# Design review: a nanobody against D-alanine--poly(phosphoribitol) ligase subunit 2

The target was D-alanine--poly(phosphoribitol) ligase subunit 2 from Gammaproteobacteria.

Target sequence: MNDIKSRLRDFVLGELVYCEDPDAFGDDDDLLEAGLDSLGIMRLIMFAEREFDVTLPDTDIEPDTVRTLERLSRWIEAHRR

Starting nanobody, numbered sequentially rather than by an antibody scheme: EVQLLESGGGLVQPGGSLRLSCAASGFTFYNALESWVRQAPGKGPEWVSGIKFGSEKKYYADSVKGRFTISRDNSKNTLYLQMNSLRAEDTAVYYCARLILISSDDEIIPLYRGQGTLVTVSS

A model of the two together, with the target as the first chain:
């Protein structure tokens, strides 16, 4: 259950955005405002598909889906096999 | 409609080279991230390389740095991946992908993927 969010958190804060204090970064904090750009979003999508065996839609992604760790983890939970 | 068509895959020996192409139809891509993604048999996708339109900034996964080169020809709306010093672990179906980030809160984030081209690196 919380494994998805924890693994997303580790990847995002370790690879995709700079965060001076990772322990202070909340699950509902805005990733786009934290510096998640188009490269980061592409890497995040590919990471999620690889790690959690999901496929995000081929055409359009709601910005709210990738805006926070909480929203993305909920989407993944709903779309796992 | 936007379509992406990959070509250039094939069978190559370790140490060899291939050049992949991705022809796009449709839209002008002023803010697109254009990427190569690969998927080895039985595994999930792995992002390989990307280029931001307009900025000419190029990005590579650590596993391919120094061996692969991404480029594009704007007049042909075509993305390329030059793959040198190929290894068995590079065997995969290679896809091009485009992601368009729109900064408006009410916009959707279009993501387009091609059908892929198979690269097999084997003796």
């Amino acid at each position: 259950m919380n494994d998805i969010k924890s693994r997303l958190r580790d990847f995002v804060l370790g690879e995709l955005v700079y965060c001076e204090d990772p322990d202070a970064f909340g699950d509902d904090d805005d990733l786009l405002e934290a510096g998640l750009d188009s490269l980061g979003i592409m890497r995040l999508i590919m990471f999620a598909e690889r790690e959690f065996d999901v496929t995000l839609p081929d055409t359009d992604i709601e910005p709210d889906t990738v805006r926070t760790l909480e929203r993305l983890s909920r989407w993944i939970e709903a779309h796992r096999r | 409609e936007v379509q992406l068509l990959e070509s250039g895959g094939g069978l190559v020996q370790p140490g060899g080279s291939l050049r992949l192409s991705c022809a796009a139809s449709g839209f002008t891509f002023y803010n697109a991230l254009e990427s190569w993604v690969r998927q080895a048999p039985g595994k999930g996708p792995e992002w390989v390389s990307g280029i931001k339109f307009g900025s000419e900034k190029k990005y590579y996964a650590d596993s391919v740095k120094g061996r692969f080169t991404i480029s594009r020809d704007n007049s042909k709306n075509t993305l390329y991946l030059q793959m040198n010093s190929l290894r068995a672990e590079d065997t995969a179906v290679y896809y091009c992908a485009r992601l368009i980030l729109i900064s408006s809160d009410d916009e959707i984030i279009p993501l387009y993927r091609g059908q892929g081209t198979l690269v097999t690196v084997s003796s």

All structures and binding outcomes here were computed predictions, not experimental measurements.

## 1. I109S

I109S was classified as affinity-reducing in the prediction, and the starting design remained the incumbent. Ile109, in the binder's CDR3, had packed against target Ile61 and Pro63 and shared a backbone hydrogen bond with Ile61. Serine held no steady contact, and the salt bridge from binder Asp105 to target Arg67 also disappeared. A small polar side chain probably could not anchor the loop on this hydrophobic patch.

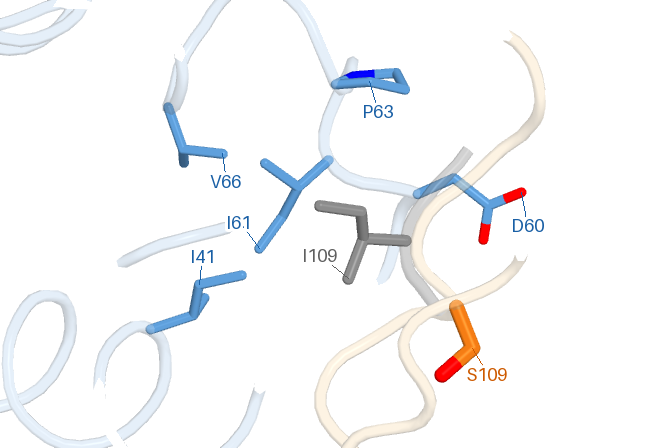
I109S beside target Ile41, Asp60, Ile61, Pro63 and Val66, with the old side chain gray, the new one orange and target residues blue. Each close-up shows one of several predicted models, with close polar atoms joined by dashes; some don't hold up in repeat predictions, and the text doesn't count them.

## 2. P110E

The P110E variant was a keeper, predicted to bind better, and became the incumbent. CDR3 Pro110 had only grazed target Asp60, and glutamate put a like charge beside it, which did not explain the gain. Elsewhere, binder Glu107 took over from Asp105 in pairing with target Arg67. Removing proline's backbone constraint may have let the loop settle differently.

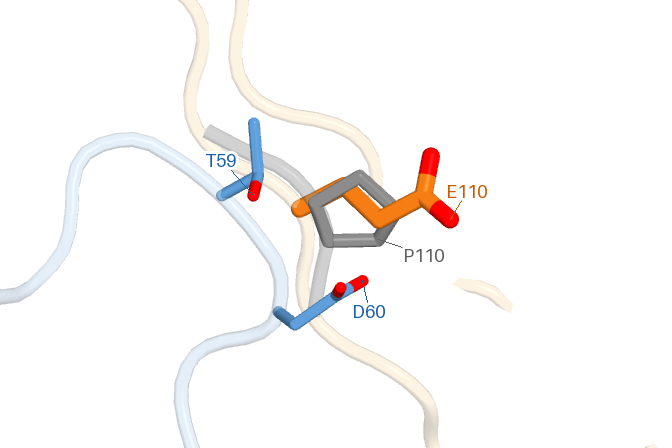
P110E beside target Thr59 and Asp60.

## 3. I109V/L111H/Y112F

The change to I109V/L111H/Y112F made the binder's predicted hold far looser, and the incumbent stayed. In CDR3, Ile109 had covered target Ile61 and Pro63, Leu111 had packed against Met42, Ile45 and Ile61, and Tyr112 had rested on Thr59. The variant could not be placed reliably, so its contacts were unknown. Polar histidine on a hydrophobic surface was a plausible cause, but no replacement was isolated.

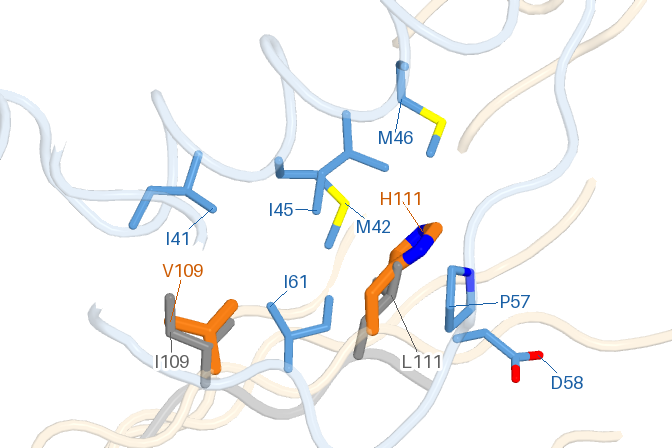
L111H and I109V with target Ile41, Met42, Ile45, Met46 and Ile61.

## 4. N31D/E107T

With N31D/E107T in place, predicted binding rose, and both replacements were carried forward. In CDR3, Thr107 exchanged glutamate's salt bridge to target Arg67 for a hydrogen bond and added packing against Pro63, roles suited to its hydroxyl and methyl groups. In CDR1, Asp31 only brushed target Ser38, as asparagine had. The contacts changed more at 107, but the credit could not be divided.

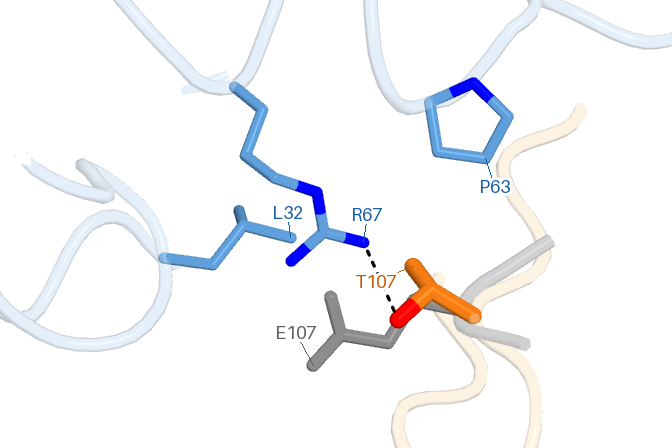
E107T beside target Leu32, Pro63 and Arg67.

## 5. Y59R/R98I/T107S

Placed in the incumbent, Y59R/R98I/T107S seemed unfavorable to predicted binding and was set aside. In CDR2, Arg59 retained tyrosine's packing against target Leu39, while binder position 98 remained marginal to target Met42. Binder Ser107 lost the hydrogen bond to target Arg67 and scarcely reached Pro63. Threonine's methyl group may have mattered, although the accompanying charge changes could also have contributed.

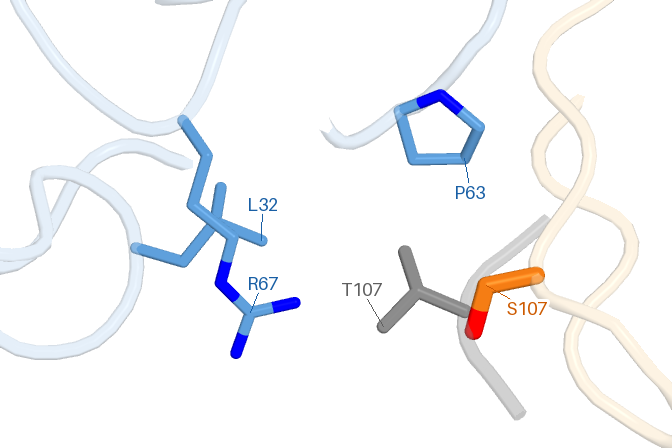
T107S beside target Leu32, Pro63 and Arg67.

## 6. L99Y

With L99Y in place, the binder was predicted to underperform the incumbent by a wide margin, so leucine stayed. CDR3 Leu99 had nestled against Ser38, Ile41 and Met42 on a target helix. The tyrosine variant yielded no trustworthy binding geometry. Its large, rigid ring probably did not fit the space that leucine occupied.

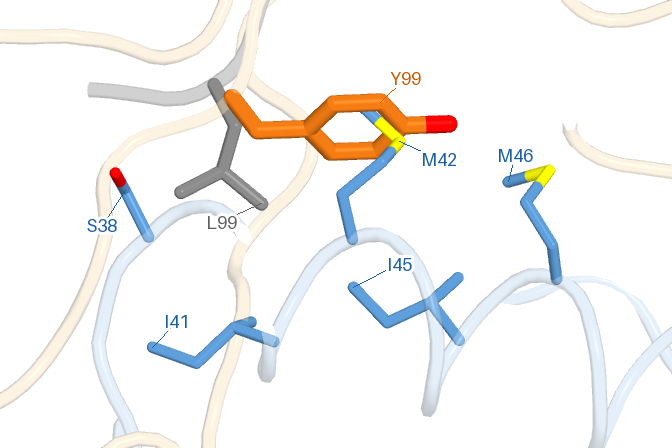
L99Y laid onto the earlier design's pose, with target Ser38, Ile41, Met42, Ile45 and Met46.

## 7. L111D

L111D was classified as strongly affinity-reducing in the prediction and was discarded. Binder Leu111 had lain against target Met42, Ile45 and Ile61, and with aspartate the complex could not be modelled confidently. Burying a carboxylate among these nonpolar side chains would cost hydration without supplying a partner. Together with the histidine in design 3, this suggested a need for a hydrophobic residue.

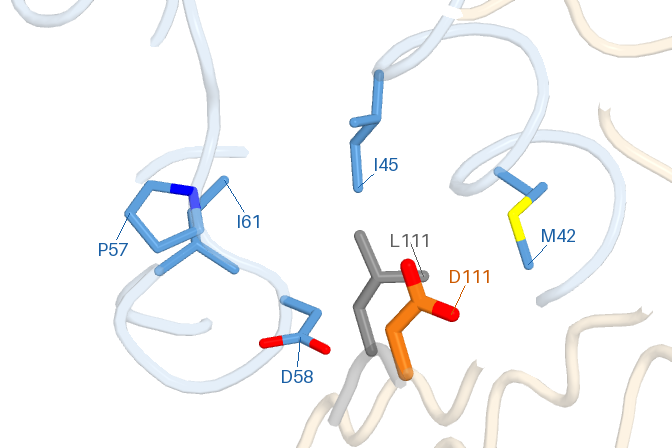
L111D beside target Met42, Ile45, Pro57, Asp58 and Ile61.

## 8. A32Q/E110K

The A32Q/E110K variant brought no clear gain or loss in predicted binding, and the incumbent stood. Binder Lys110 turned the like-charge approach to target Asp60 into a salt bridge. In CDR1, Gln32 just reached target Ser38, where alanine had made no steady contact, and binder Asp31 gained a hydrogen bond to that serine. The cost of displacing water may have offset these polar contacts.

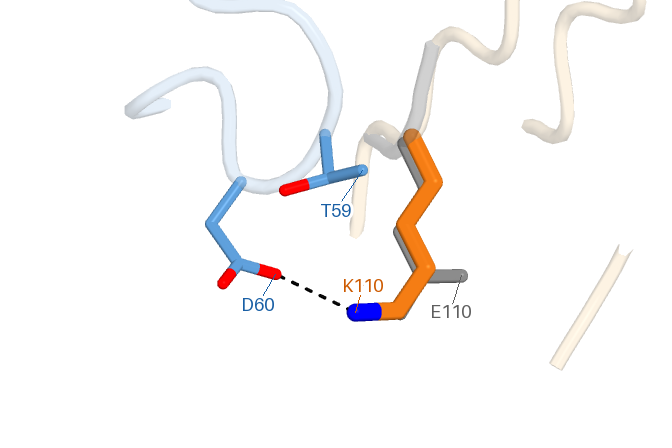
E110K beside target Thr59 and Asp60.

## 9. K52F/R98K/L99T

The change to K52F/R98K/L99T left the modelled hold far looser and was rejected. Binder Lys52 had paired with target Asp37, Arg98 had skimmed Met42, and Leu99 had packed against Ser38, Ile41 and Met42. No dependable pose emerged for the variant. Removing the charge at 52 and shrinking the hydrophobic side chain at 99 were both plausible causes that this design could not separate.

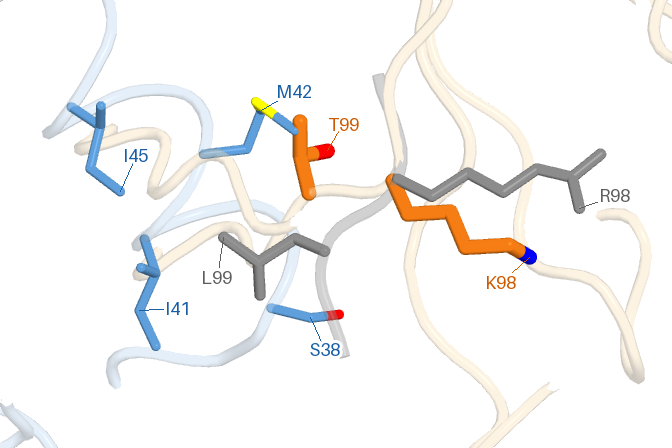
L99T and R98K laid onto the earlier design's pose, with target Ser38, Ile41, Met42 and Ile45.

## 10. E110K

With E110K alone in place, predicted binding stayed about level, and the incumbent kept its glutamate. Binder Lys110 again formed a salt bridge with target Asp60 in place of a like-charge approach. Since reversing the charge made so little difference, the pair was perhaps screened by solvent. This also fitted the idea that design 2 had benefited from losing proline.

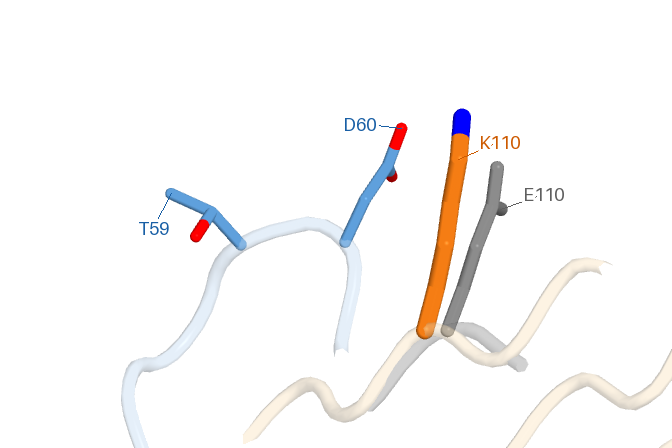
E110K with target Thr59 and Asp60.

## 11. L101I

In the incumbent, L101I appeared highly unfavorable to computed binding and was not retained. CDR3 Leu101 had packed against target Asp37, Ser38 and Ile41, whereas isoleucine missed Asp37. Farther along the binder, Thr107 lost its hydrogen bond to target Arg67, Ile109 left Ile41, and Arg113 stopped packing against Asp58. Moving the side-chain branch nearer the backbone may have disturbed much of the loop.

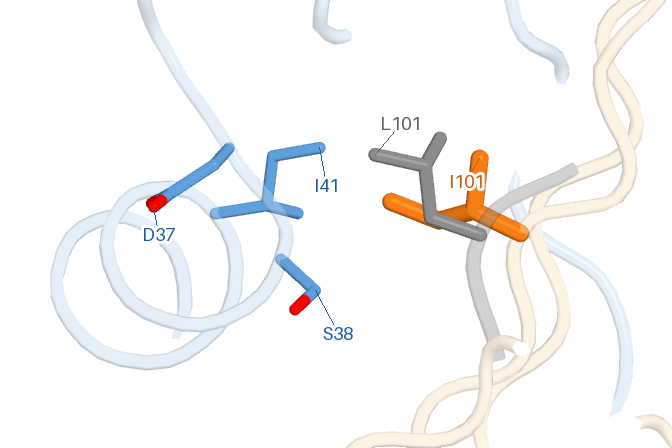
L101I beside target Asp37, Ser38 and Ile41.

## 12. A32Q/E34D/E110K

With A32Q/E34D/E110K in place, the binder was predicted to outperform the incumbent and succeeded it. As in design 8, binder Lys110 paired with target Asp60, Gln32 grazed Ser38, and Asp31 hydrogen-bonded to Ser38. Now binder Asp31 also packed against that serine, and framework Trp47 reached target Met42.

Only E34D distinguished this design from design 8, so it made the difference in this background. Neither glutamate nor aspartate at this CDR1 position steadily touched the target, which suggested an indirect effect on neighboring residues.

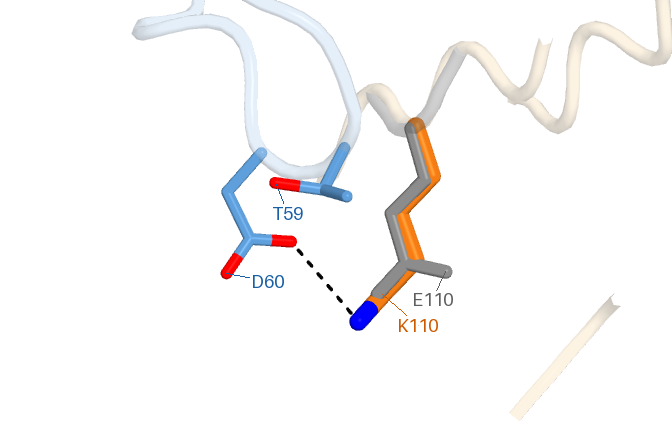
E110K next to target Thr59 and Asp60.

## 13. D31I/L33H

D31I/L33H was classified as sharply affinity-reducing in the prediction, leaving the incumbent unchanged. Binder Ile31 gave up aspartate's hydrogen bond and packing with target Ser38. His33 gained a hydrogen bond to that serine and still touched target Leu39, but lost leucine's contact with Met42. Binder Leu101 also came away from target Asp37 and Ile41. Either the lost polar contact or the bulky ring could have unsettled this region.

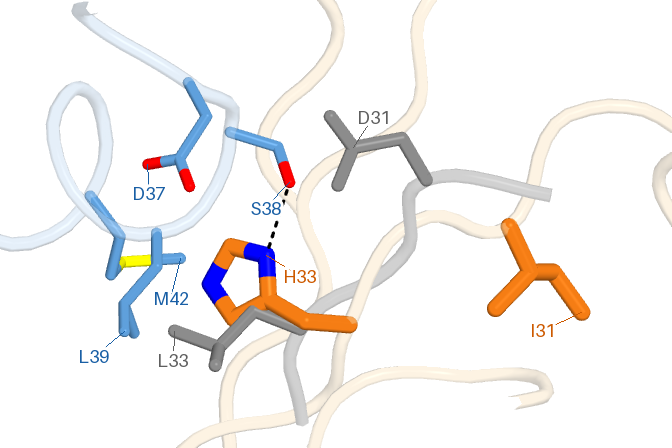
L33H and D31I with target Asp37, Ser38, Leu39 and Met42.

## 14. K52G/A97L

The K52G/A97L variant was dropped, being predicted to bind worse. At the base of CDR3, Leu97 extended alanine's contact with target Met42 to Met46. Glycine in CDR2, however, erased the salt bridge to target Asp37, while binder Asp31 left Ser38 and Trp47 left Met42. The added packing may have been outweighed, or leucine may itself have crowded its neighbors.

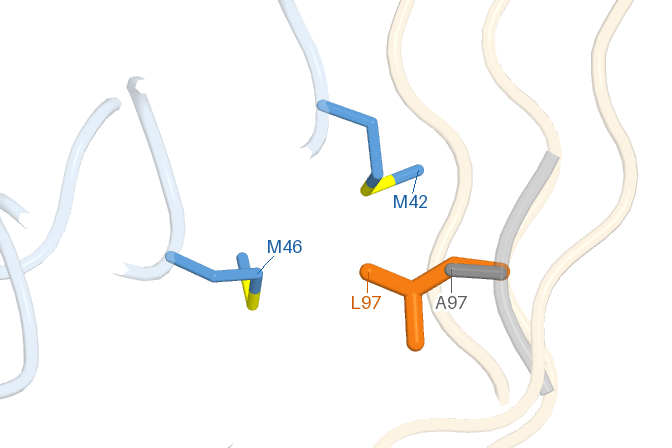
A97L beside target Met42 and Met46.

## 15. D31N/I109V

The change to D31N/I109V loosened the predicted hold, and the incumbent remained. Binder Asn31 lacked aspartate's contacts with target Ser38. Val109 kept its packing against target Ile41 and Ile61 and its backbone hydrogen bond, but no longer reached Pro63. Binder Leu111 also withdrew from target Ile45 and Ile61. Valine may have been too short to seat the loop, though neither replacement was tested alone.

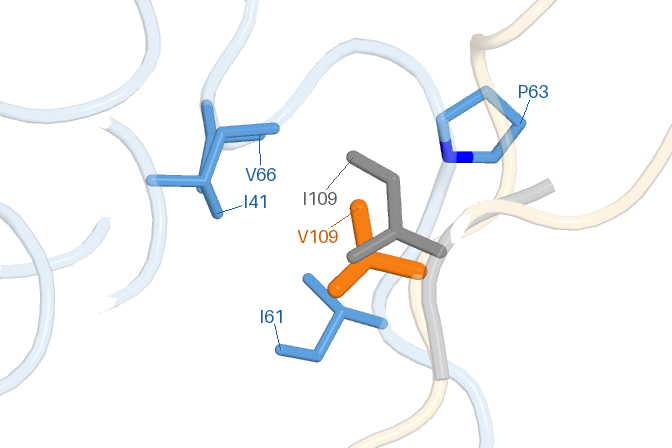
I109V beside target Ile41, Ile61, Pro63 and Val66.

## 16. L99F

With L99F in place, predicted binding fell steeply, and leucine was retained. Binder Phe99 still touched target Ser38, Ile41 and Met42, but Ile109 lost target Ile41 and Leu111 lost Ile45. The ring may have pushed neighboring contacts apart. Because phenylalanine lacks tyrosine's hydroxyl, size or shape became the likelier explanation for design 6 as well.

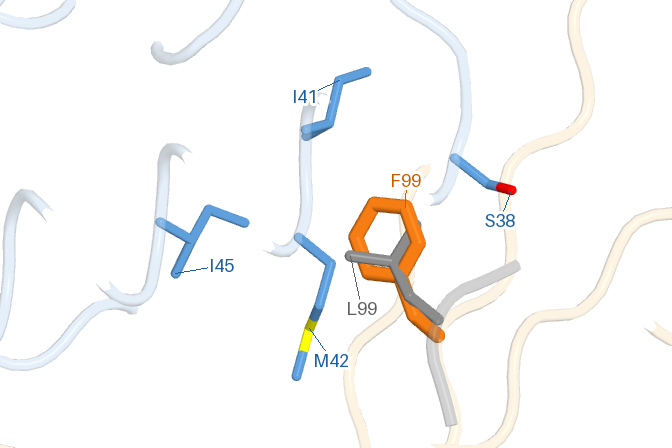
L99F beside target Ser38, Ile41, Met42 and Ile45.

## 17. K52R/K110I

Placed in the incumbent, K52R/K110I seemed inconsequential for predicted binding and was not adopted. Binder Arg52 preserved the salt bridge to target Asp37 and added a hydrogen bond to Ser38. Ile110 traded the salt bridge with target Asp60 for packing against Thr59. Both replacements appeared tolerable, although opposing effects could have cancelled.

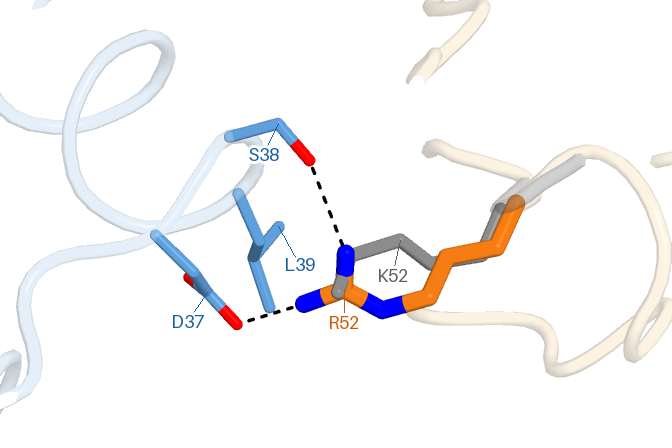
K52R beside target Asp37, Ser38 and Leu39.

## 18. L33T

With L33T in place, the binder was predicted to outperform the incumbent and replaced it. In CDR1, Thr33 surrendered leucine's contact with target Met42 but still packed against Ser38 and Leu39, adding hydrogen bonds to Ser38 and the Leu39 backbone. Binder Lys52 also gained packing against target Leu39, while Trp47 lost Met42. Histidine had also hydrogen-bonded to Ser38 in design 13, so threonine's compact shape may have mattered alongside its polarity.

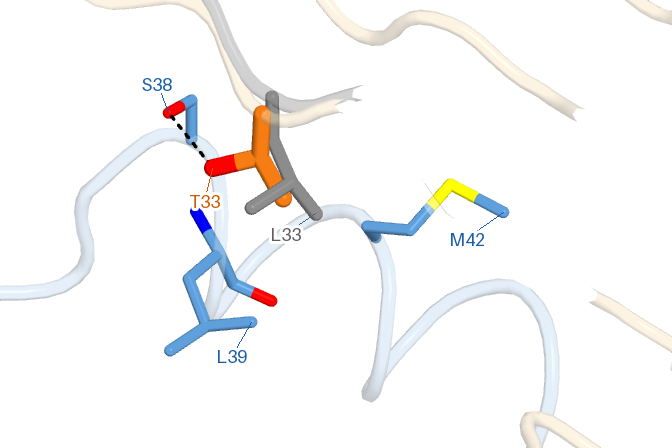
L33T beside target Ser38, Leu39 and Met42.

## The final design and what the predictions favored

Design 18 was the best overall and was predicted to bind far better than the start, with a confidently modelled interface. It carried N31D/A32Q/L33T/E34D/E107T/P110K.

Final sequence: EVQLLESGGGLVQPGGSLRLSCAASGFTFYDQTDSWVRQAPGKGPEWVSGIKFGSEKKYYADSVKGRFTISRDNSKNTLYLQMNSLRAEDTAVYYCARLILISSDDTIIKLYRGQGTLVTVSS

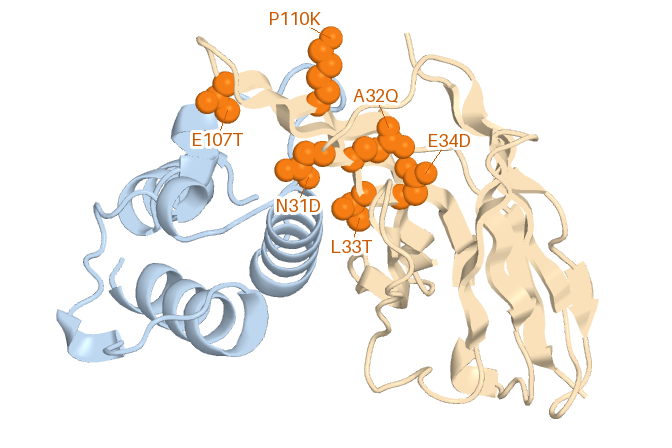
The final complex, with the target pale blue, the binder pale orange and side chains that differ from the start as orange spheres.

The predictions favored closely fitted aliphatic side chains in CDR3. Binder Leu99, Leu101, Ile109 and Leu111 covered the target surface formed by Ile41, Met42, Ile45, Ile61 and Pro63. Framework Val37, Pro45 and Trp47 packed around target Met46, and binder Arg113 paired with target Glu49 and Asp58, though these framework positions were never varied.

Around that core, the favored designs had small polar residues: binder Asp31 and Thr33 at target Ser38, Thr107 at target Pro63 and Arg67, and Asp34 in an apparently indirect role. They also kept a positive charge at binder position 52, facing target Asp37. Binder position 110 accepted either charge, and its salt bridge alone brought no clear predicted benefit.

The replacements to avoid, on these predictions, were aromatic rings at 99, isoleucine at 101, serine at 109 and aspartate at 111. At 99 and 101 even hydrophobic substitutes fared poorly, suggesting that this target required leucine's shape as well as its nonpolar character.